Designing a minibinder for bacterial inorganic diphosphatase

Target, inorganic diphosphatase: MIAMPKPPPLHRLALRDADGAIRVVIEAIQGSRNKLKYDPELALMELHVVLPLGVSFPYDFGFIPSTLGEDGDPLDALVLMDESVPPGVVVPCRLVGVIEAEQKTKKGKTKRNDRFLLVASSSHRFRHCKDLVDIATDVIEEVERFFEFYNKQKGVEFRAIGRHGRQRAEALLRAGERKAR

Starting binder: GEALEEFEEEVAEILEDFEELLKDIIKDAEEADDFDDKDLKKFLEDLADLSEVVVEELIRAFEEAAEQ

The two are predicted to dock like this:
């Protein structure tokens, strides 16, 4: 009898697939009030936050496996794609930029809380987006305003400090990958 | 010692990533049609952005080693 190998937990998936695409694990769906969070001990998505009535996620969000941010969680990702996928699905993506940001609790120290901007590799709608300049400014502003509101509800100040293209985003992504090793 | 070896390995990894990303920035510039002022500005901005991250990462690595 041959034992089947266990798949790695989602947060420890290799950051890149065989084609070099960046993996993102989806946790929040555009239009949803629900924020899910992957629990490594349960190996399942758990309902983490429900947004107030009338408030929903403006885009699809998740995390990049095998990375580590200053908050101790994997790096956060926004994924532009034609249609949302269920939470827990892994989406192969291309990196196009980053919203650099900081968060501060009333009692805590300031920590980086960047949002990496990616496009699903199989997207038809966004197939021409290669860098930050290709992303409508309104999209970026909507994301910044949403996270300012989202964090304020939790007593956390979120402050966008920069918007940068693919090259700086790649450098920051590799830094997060090194930290997770 | 152990702290010095870890520092040297971290620096090597940072510099390897820098080299690869620099080559990518150069490749992007080489692929531009009729390299103009906008292309030059993007190239210089990419270099500055990369350099800033590399310096920050080297400082972090040094500070971690010094906390031995």
């Amino acid at each position: 009898m041959i034992a089947m190998p266990k798949p790695p937990p989602l947060h420890r998936l290799a950051l890149r697939d065989a084609d070099g695409a960046i993996r993102v694990v989806i946790e929040a769906i555009q239009g949803s009030r629900n924020k899910l969070k992957y629990d490594p001990e349960l190996a399942l998505m758990e309902l983490h936050v429900v947004l107030p009535l009338g408030v929903s996620f403006p885009y699809d969000f998740g995390f990049i496996p095998s990375t580590l941010g200053e908050d101790g969680d994997p790096l956060d990702a926004l994924v532009l794609m034609d249609e949302s996928v269920p939470p827990g699905v892994v989406v192969p993506c291309r990196l196009v930029g980053v919203i650099e940001a900081e968060q501060k609790t009333k009692k805590g120290k300031t920590k980086r809380n960047d949002r990496f901007l990616l496009v699903a590799s199989s997207s038809h709608r966004f197939r021409h987006c290669k860098d930050l300049v290709d992303i409508a400014t309104d999209v970026i502003e909507e994301v910044e305003r949403f996270f300012e509101f989202y964090n304020k509800q939790k007593g956390v100040e979120f402050r966008a400090i920069g918007r940068h293209g693919r090259q700086r985003a790649e450098a920051l992504l590799r830094a997060g990958e090194r930290k997770a090793r | 010692g152990e702290a010095l070896e870890e520092f040297e390995e971290e620096v090597a990894e940072i510099l390897e990533d820098f080299e690869e990303l620099l080559k990518d920035i150069i490749k992007d510039a080489e692929e531009a049609d009729d390299f103009d002022d906008k292309d030059l500005k993007k190239f210089l901005e990419d270099l500055a952005d990369l350099s800033e991250v590399v310096v920050e990462e080297l400082i972090r690595a040094f500070e971690e080693a010094a906390e031995q």

All structures and binding effects here are computed predictions, not measurements.

1. Is D49G, in the binder's second helix, predicted to weaken or strengthen association with the target? Result: It strengthens it. D49 rests against target R168, whereas G49 hydrogen-bonds to that arginine through its backbone. Removing the side chain may let the helix approach more closely. D49G enters the working design.

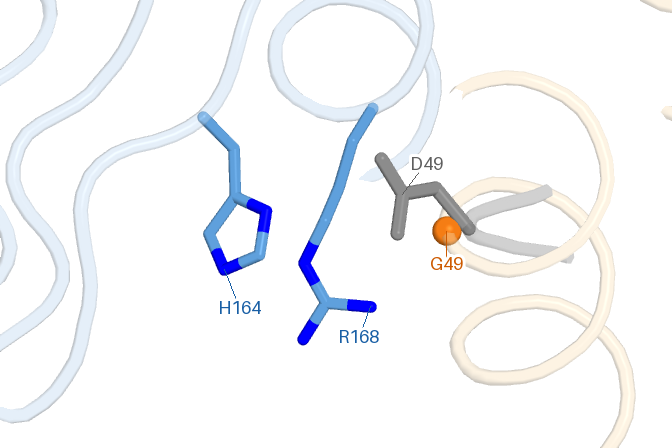
D49G near target H164 and R168, with the old side chain gray, the new one orange and target residues blue. Throughout, dashed lines are the polar contacts of just the one model drawn; the description keeps to bonds found in a majority of the models.

2. What does D28H, in the first helix, do to predicted affinity? Result: It lowers it sharply. D28 forms a salt bridge with target R166 and a hydrogen bond with target Q167. Histidine, mostly uncharged, manages only a hydrogen bond to R166, probably a poor replacement for the charge pair. D28 stays.

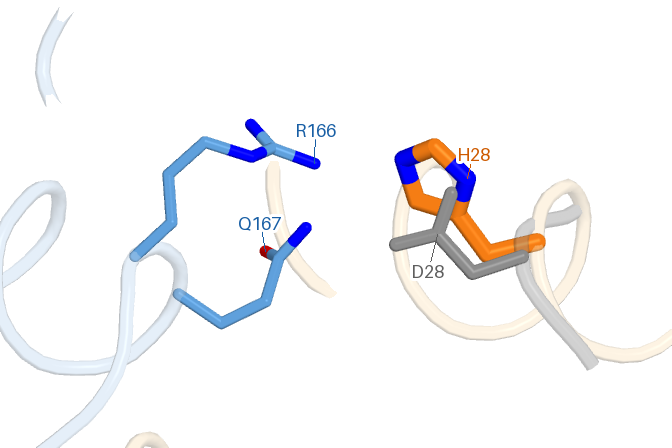
D28H with target R166 and Q167.

3. Is modelled binding enhanced by D46Q, in the second helix? Result: No, it is greatly diminished. D46 lies against target Q167. The variant cannot be placed reliably on the target, so the cause is uncertain, though either the extra length or the lost charge could matter. D46 stays.

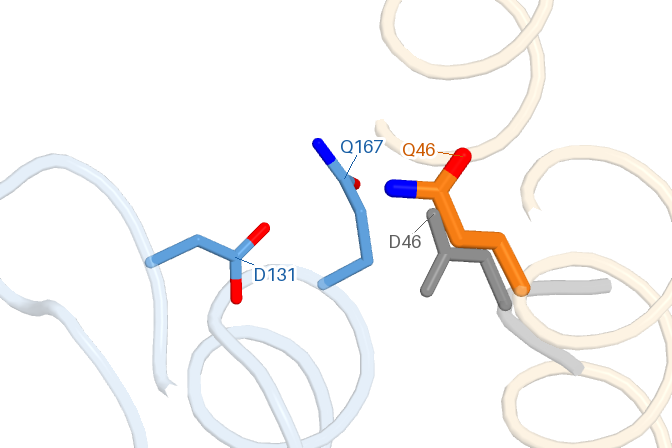
D46Q with target D131 and Q167.

4. Would D28E be a predicted gain or loss for binding? Result: Neither one. The longer acid keeps the salt bridge to target R166, but loses the hydrogen bond to target Q167 and approaches the like-charged target D131. Set beside D28H, this suggests that negative charge matters more here than exact length. The working design keeps D28.

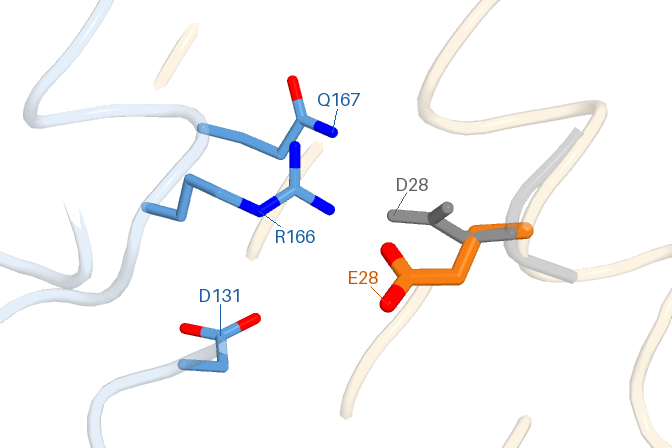
D28E with target D131, R166 and Q167.

5. Should we expect D17Y, in the first helix, to bind better or worse than the working design? Result: Much worse. D17 packs against target R174 and forms salt bridges with both it and target R178. Tyrosine yields no trustworthy model of the complex, but a neutral ring plausibly cannot replace an acid shared by two arginines. D17 stays.

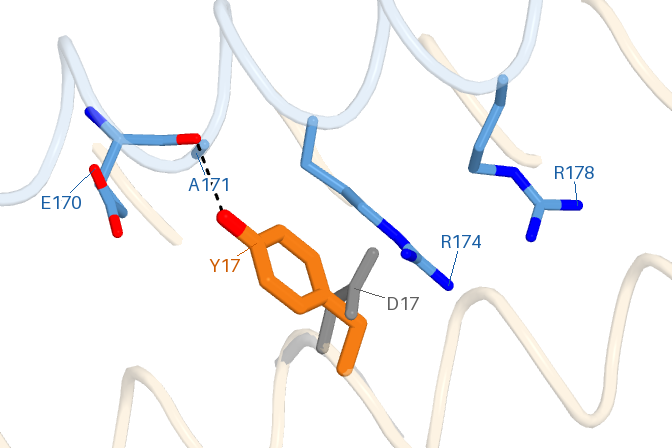
D17Y with target E170, A171, R174 and R178.

6. Does E8L, in the first helix, weaken or strengthen the computed association? Result: It weakens it. Neither glutamate nor leucine makes lasting contact with the target here, so the contacts do not explain the loss. E8 stays.

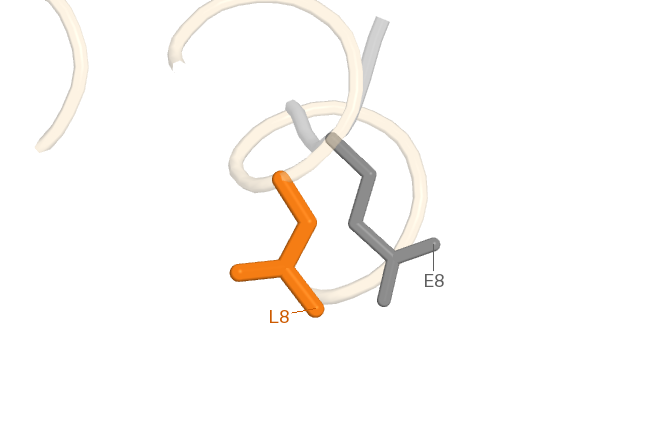
E8L, with no target residue near enough to draw.

7. What do G49Q and E57S, both in the second helix, do to predicted affinity? Result: Together they lower it. Q49 packs against and hydrogen-bonds to target R168, replacing glycine's backbone bond. E57 lies against target A175 and forms a salt bridge with target R178, while S57 offers only a hydrogen bond to R178. Binder R60 also trades its proximity to R178 for a salt bridge with target E70. Added bulk at 49 or lost charge at 57 could be responsible, and neither substitution is kept.

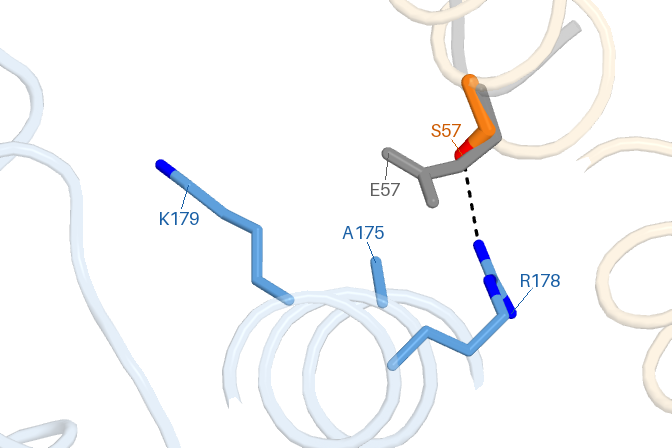
E57S with target A175, R178 and K179.

8. Is predicted binding enhanced by D17W with D28Y, both in the first helix? Result: No, it falls steeply. W17 packs against target A171 and R174 but forms neither of aspartate's salt bridges. Y28 gives up target R166 and Q167 and only grazes target D131 and V133. Elsewhere, binder I14 loses its packing on target R178, while binder E10 pairs with R178 and binder D24 engages R166 and Q167. The blame cannot be divided, but the loss fits the earlier results of removing either acid. Both aspartates stay.

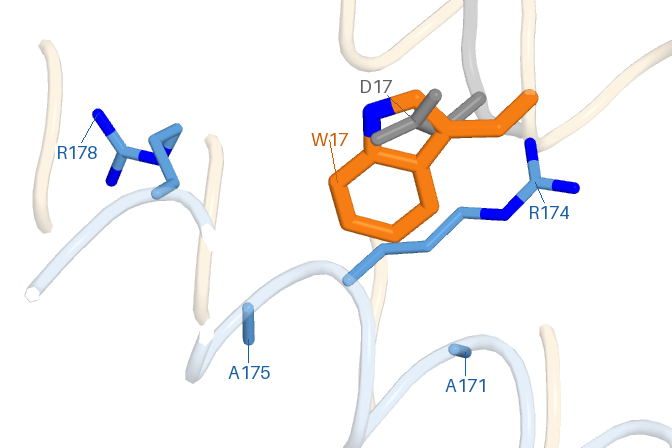
D17W with target A171, R174, A175 and R178.

9. Would L21E, in the first helix, be a gain or a loss for modelled binding? Result: A large loss. L21 nestles against E170, A171 and R174 on the target's helix. No dependable bound arrangement emerges with glutamate, which would presumably bury a charge beside the already negative E170. The working design is unchanged.

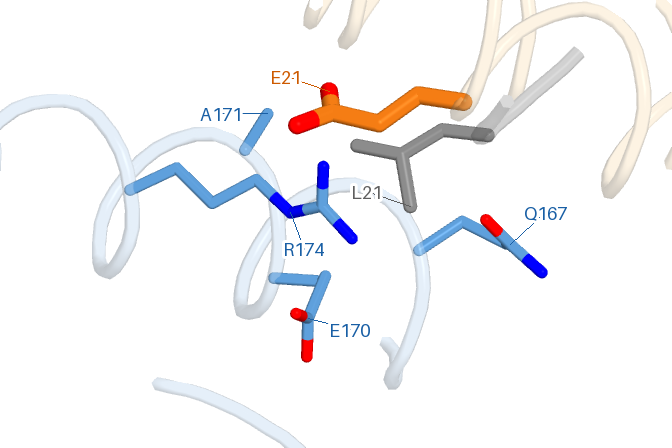
L21E with target Q167, E170, A171 and R174.

10. Is E20D, in the first helix, expected to bind better or worse than the working design? Result: Worse. Both acids form a salt bridge with target R174, so the contacts alone do not account for the drop. Aspartate's shorter reach or weaker preference for helices may be the cost. E20 stays.

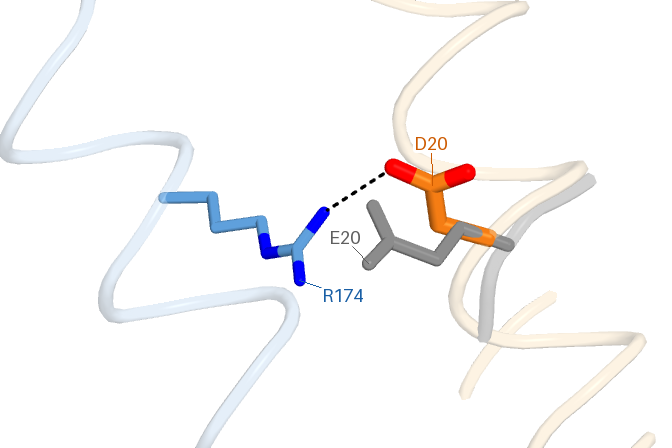
E20D with target R174.

11. Do I14V in the first helix and K42R in the second weaken or strengthen the predicted association? Result: They weaken it. Valine, though smaller than isoleucine, still packs against target R178. K42 forms a salt bridge with target D131, whereas R42, despite the same charge, only brushes D131 and target V133. The lost bridge is a plausible cause, but neither substitution is tested alone. Both are set aside.

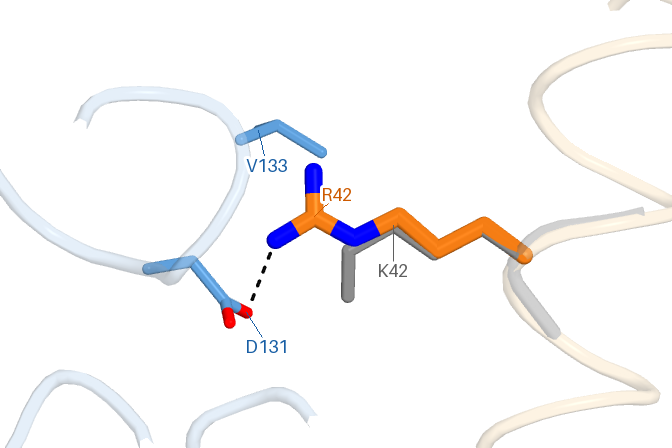
K42R with target D131 and V133.

12. What does L21I do to computed affinity? Result: It raises it. Isoleucine packs against the same target residues as leucine: E170, A171 and R174. It remains nonpolar, unlike the glutamate tried here, and its different branching may fit this patch more snugly. L21I joins D49G in the working design.

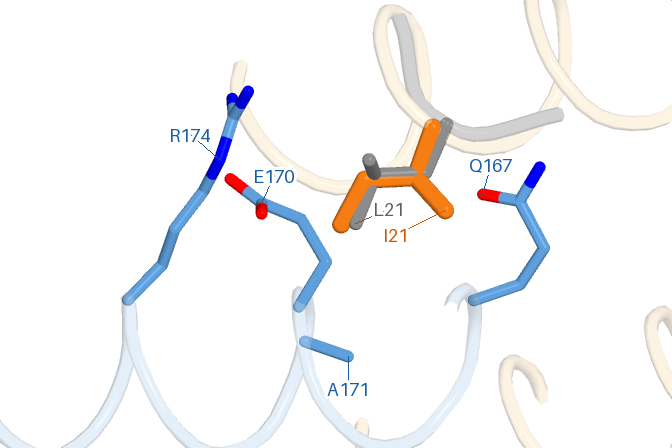
L21I with target Q167, E170, A171 and R174.

13. Is modelled binding enhanced by E57H, in the second helix? Result: No, it is much diminished. Histidine preserves the packing against target A175 but loses the salt bridge to target R178. Binder R60 no longer sits near the like-charged R178, yet any relief fails to compensate. As with the serine-containing design, the likely lesson is that this position needs its negative charge. E57 stays.

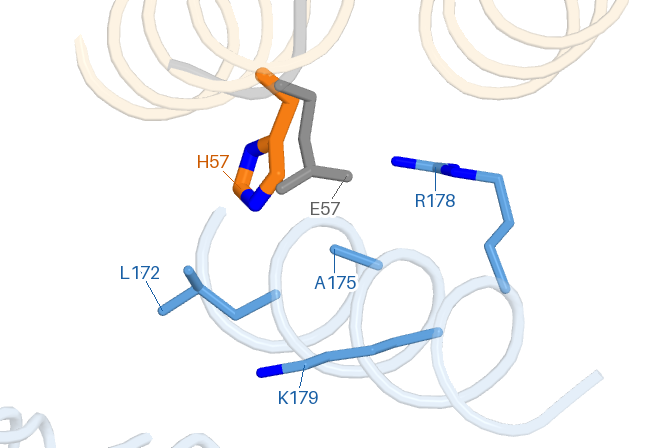
E57H with target L172, A175, R178 and K179.

14. Would E13L in the first helix, with K41A in the second, be a predicted gain or loss? Result: A gain. E13 forms a salt bridge with target R181, in a loop at the chain's end, while L13 only skims target R178 and R181. Position 41 has no persistent target contact as lysine or alanine. The contacts do not explain the gain; leucine and alanine both suit helices, which may help, but neither can be credited alone. Both enter the working design.

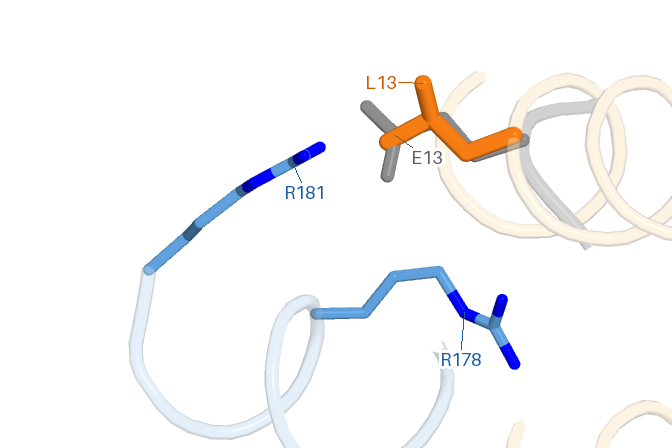
E13L with target R178 and R181.

15. Is E2K, at the start of the first helix, predicted to bind better or worse than the working design? Result: About the same. Neither residue engages the target steadily, which may be why reversing the charge matters so little. E2 stays.

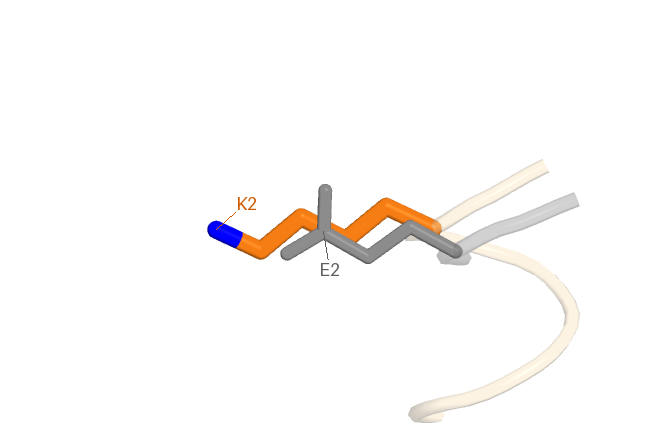
E2K, with no target residue near enough to draw.

The best design carries E13L, L21I, K41A and D49G. Its interface is modelled with confidence, and it is predicted to bind far better than the starting binder.

Final binder: GEALEEFEEEVALILEDFEEILKDIIKDAEEADDFDDKDLAKFLEDLAGLSEVVVEELIRAFEEAAEQ

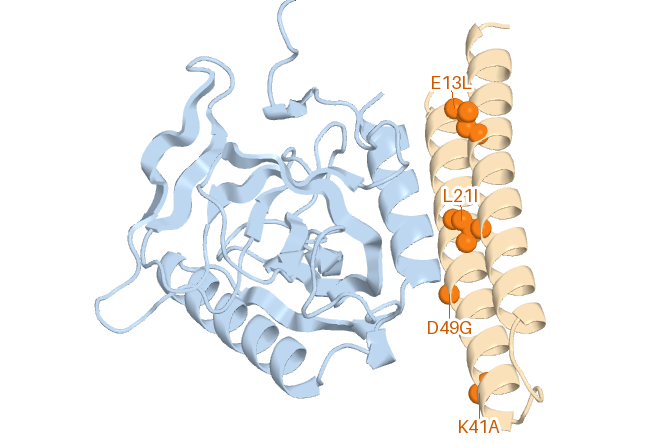
The final complex, with the target pale blue, the binder pale orange and side chains that differ from the start as orange spheres.

What does this target want from a binder? The predictions favor acids facing its arginine-rich helix: binder D17 between target R174 and R178, E57 at R178, glutamate rather than aspartate at 20 for R174, and either acid at 28 for R166. Binder E10, D24 and E52 add salt bridges to target R178, R166 and R168 respectively, though they are never varied.

Among these charges, the predictions favor nonpolar packing, with isoleucine at binder position 21 against target Q167, E170, A171 and R174, accompanied by binder I14, I25 and V53. They also favor glycine at 49 beside target R168, aspartate at 46 against target Q167 and, less certainly, lysine at 42 for target D131. The salt bridge to target R181 appears dispensable. They argue against replacing the acids at 17, 28 or 57 with neutral rings, putting an acid at 21, and assuming that a conservative substitution, or one away from the interface, costs nothing.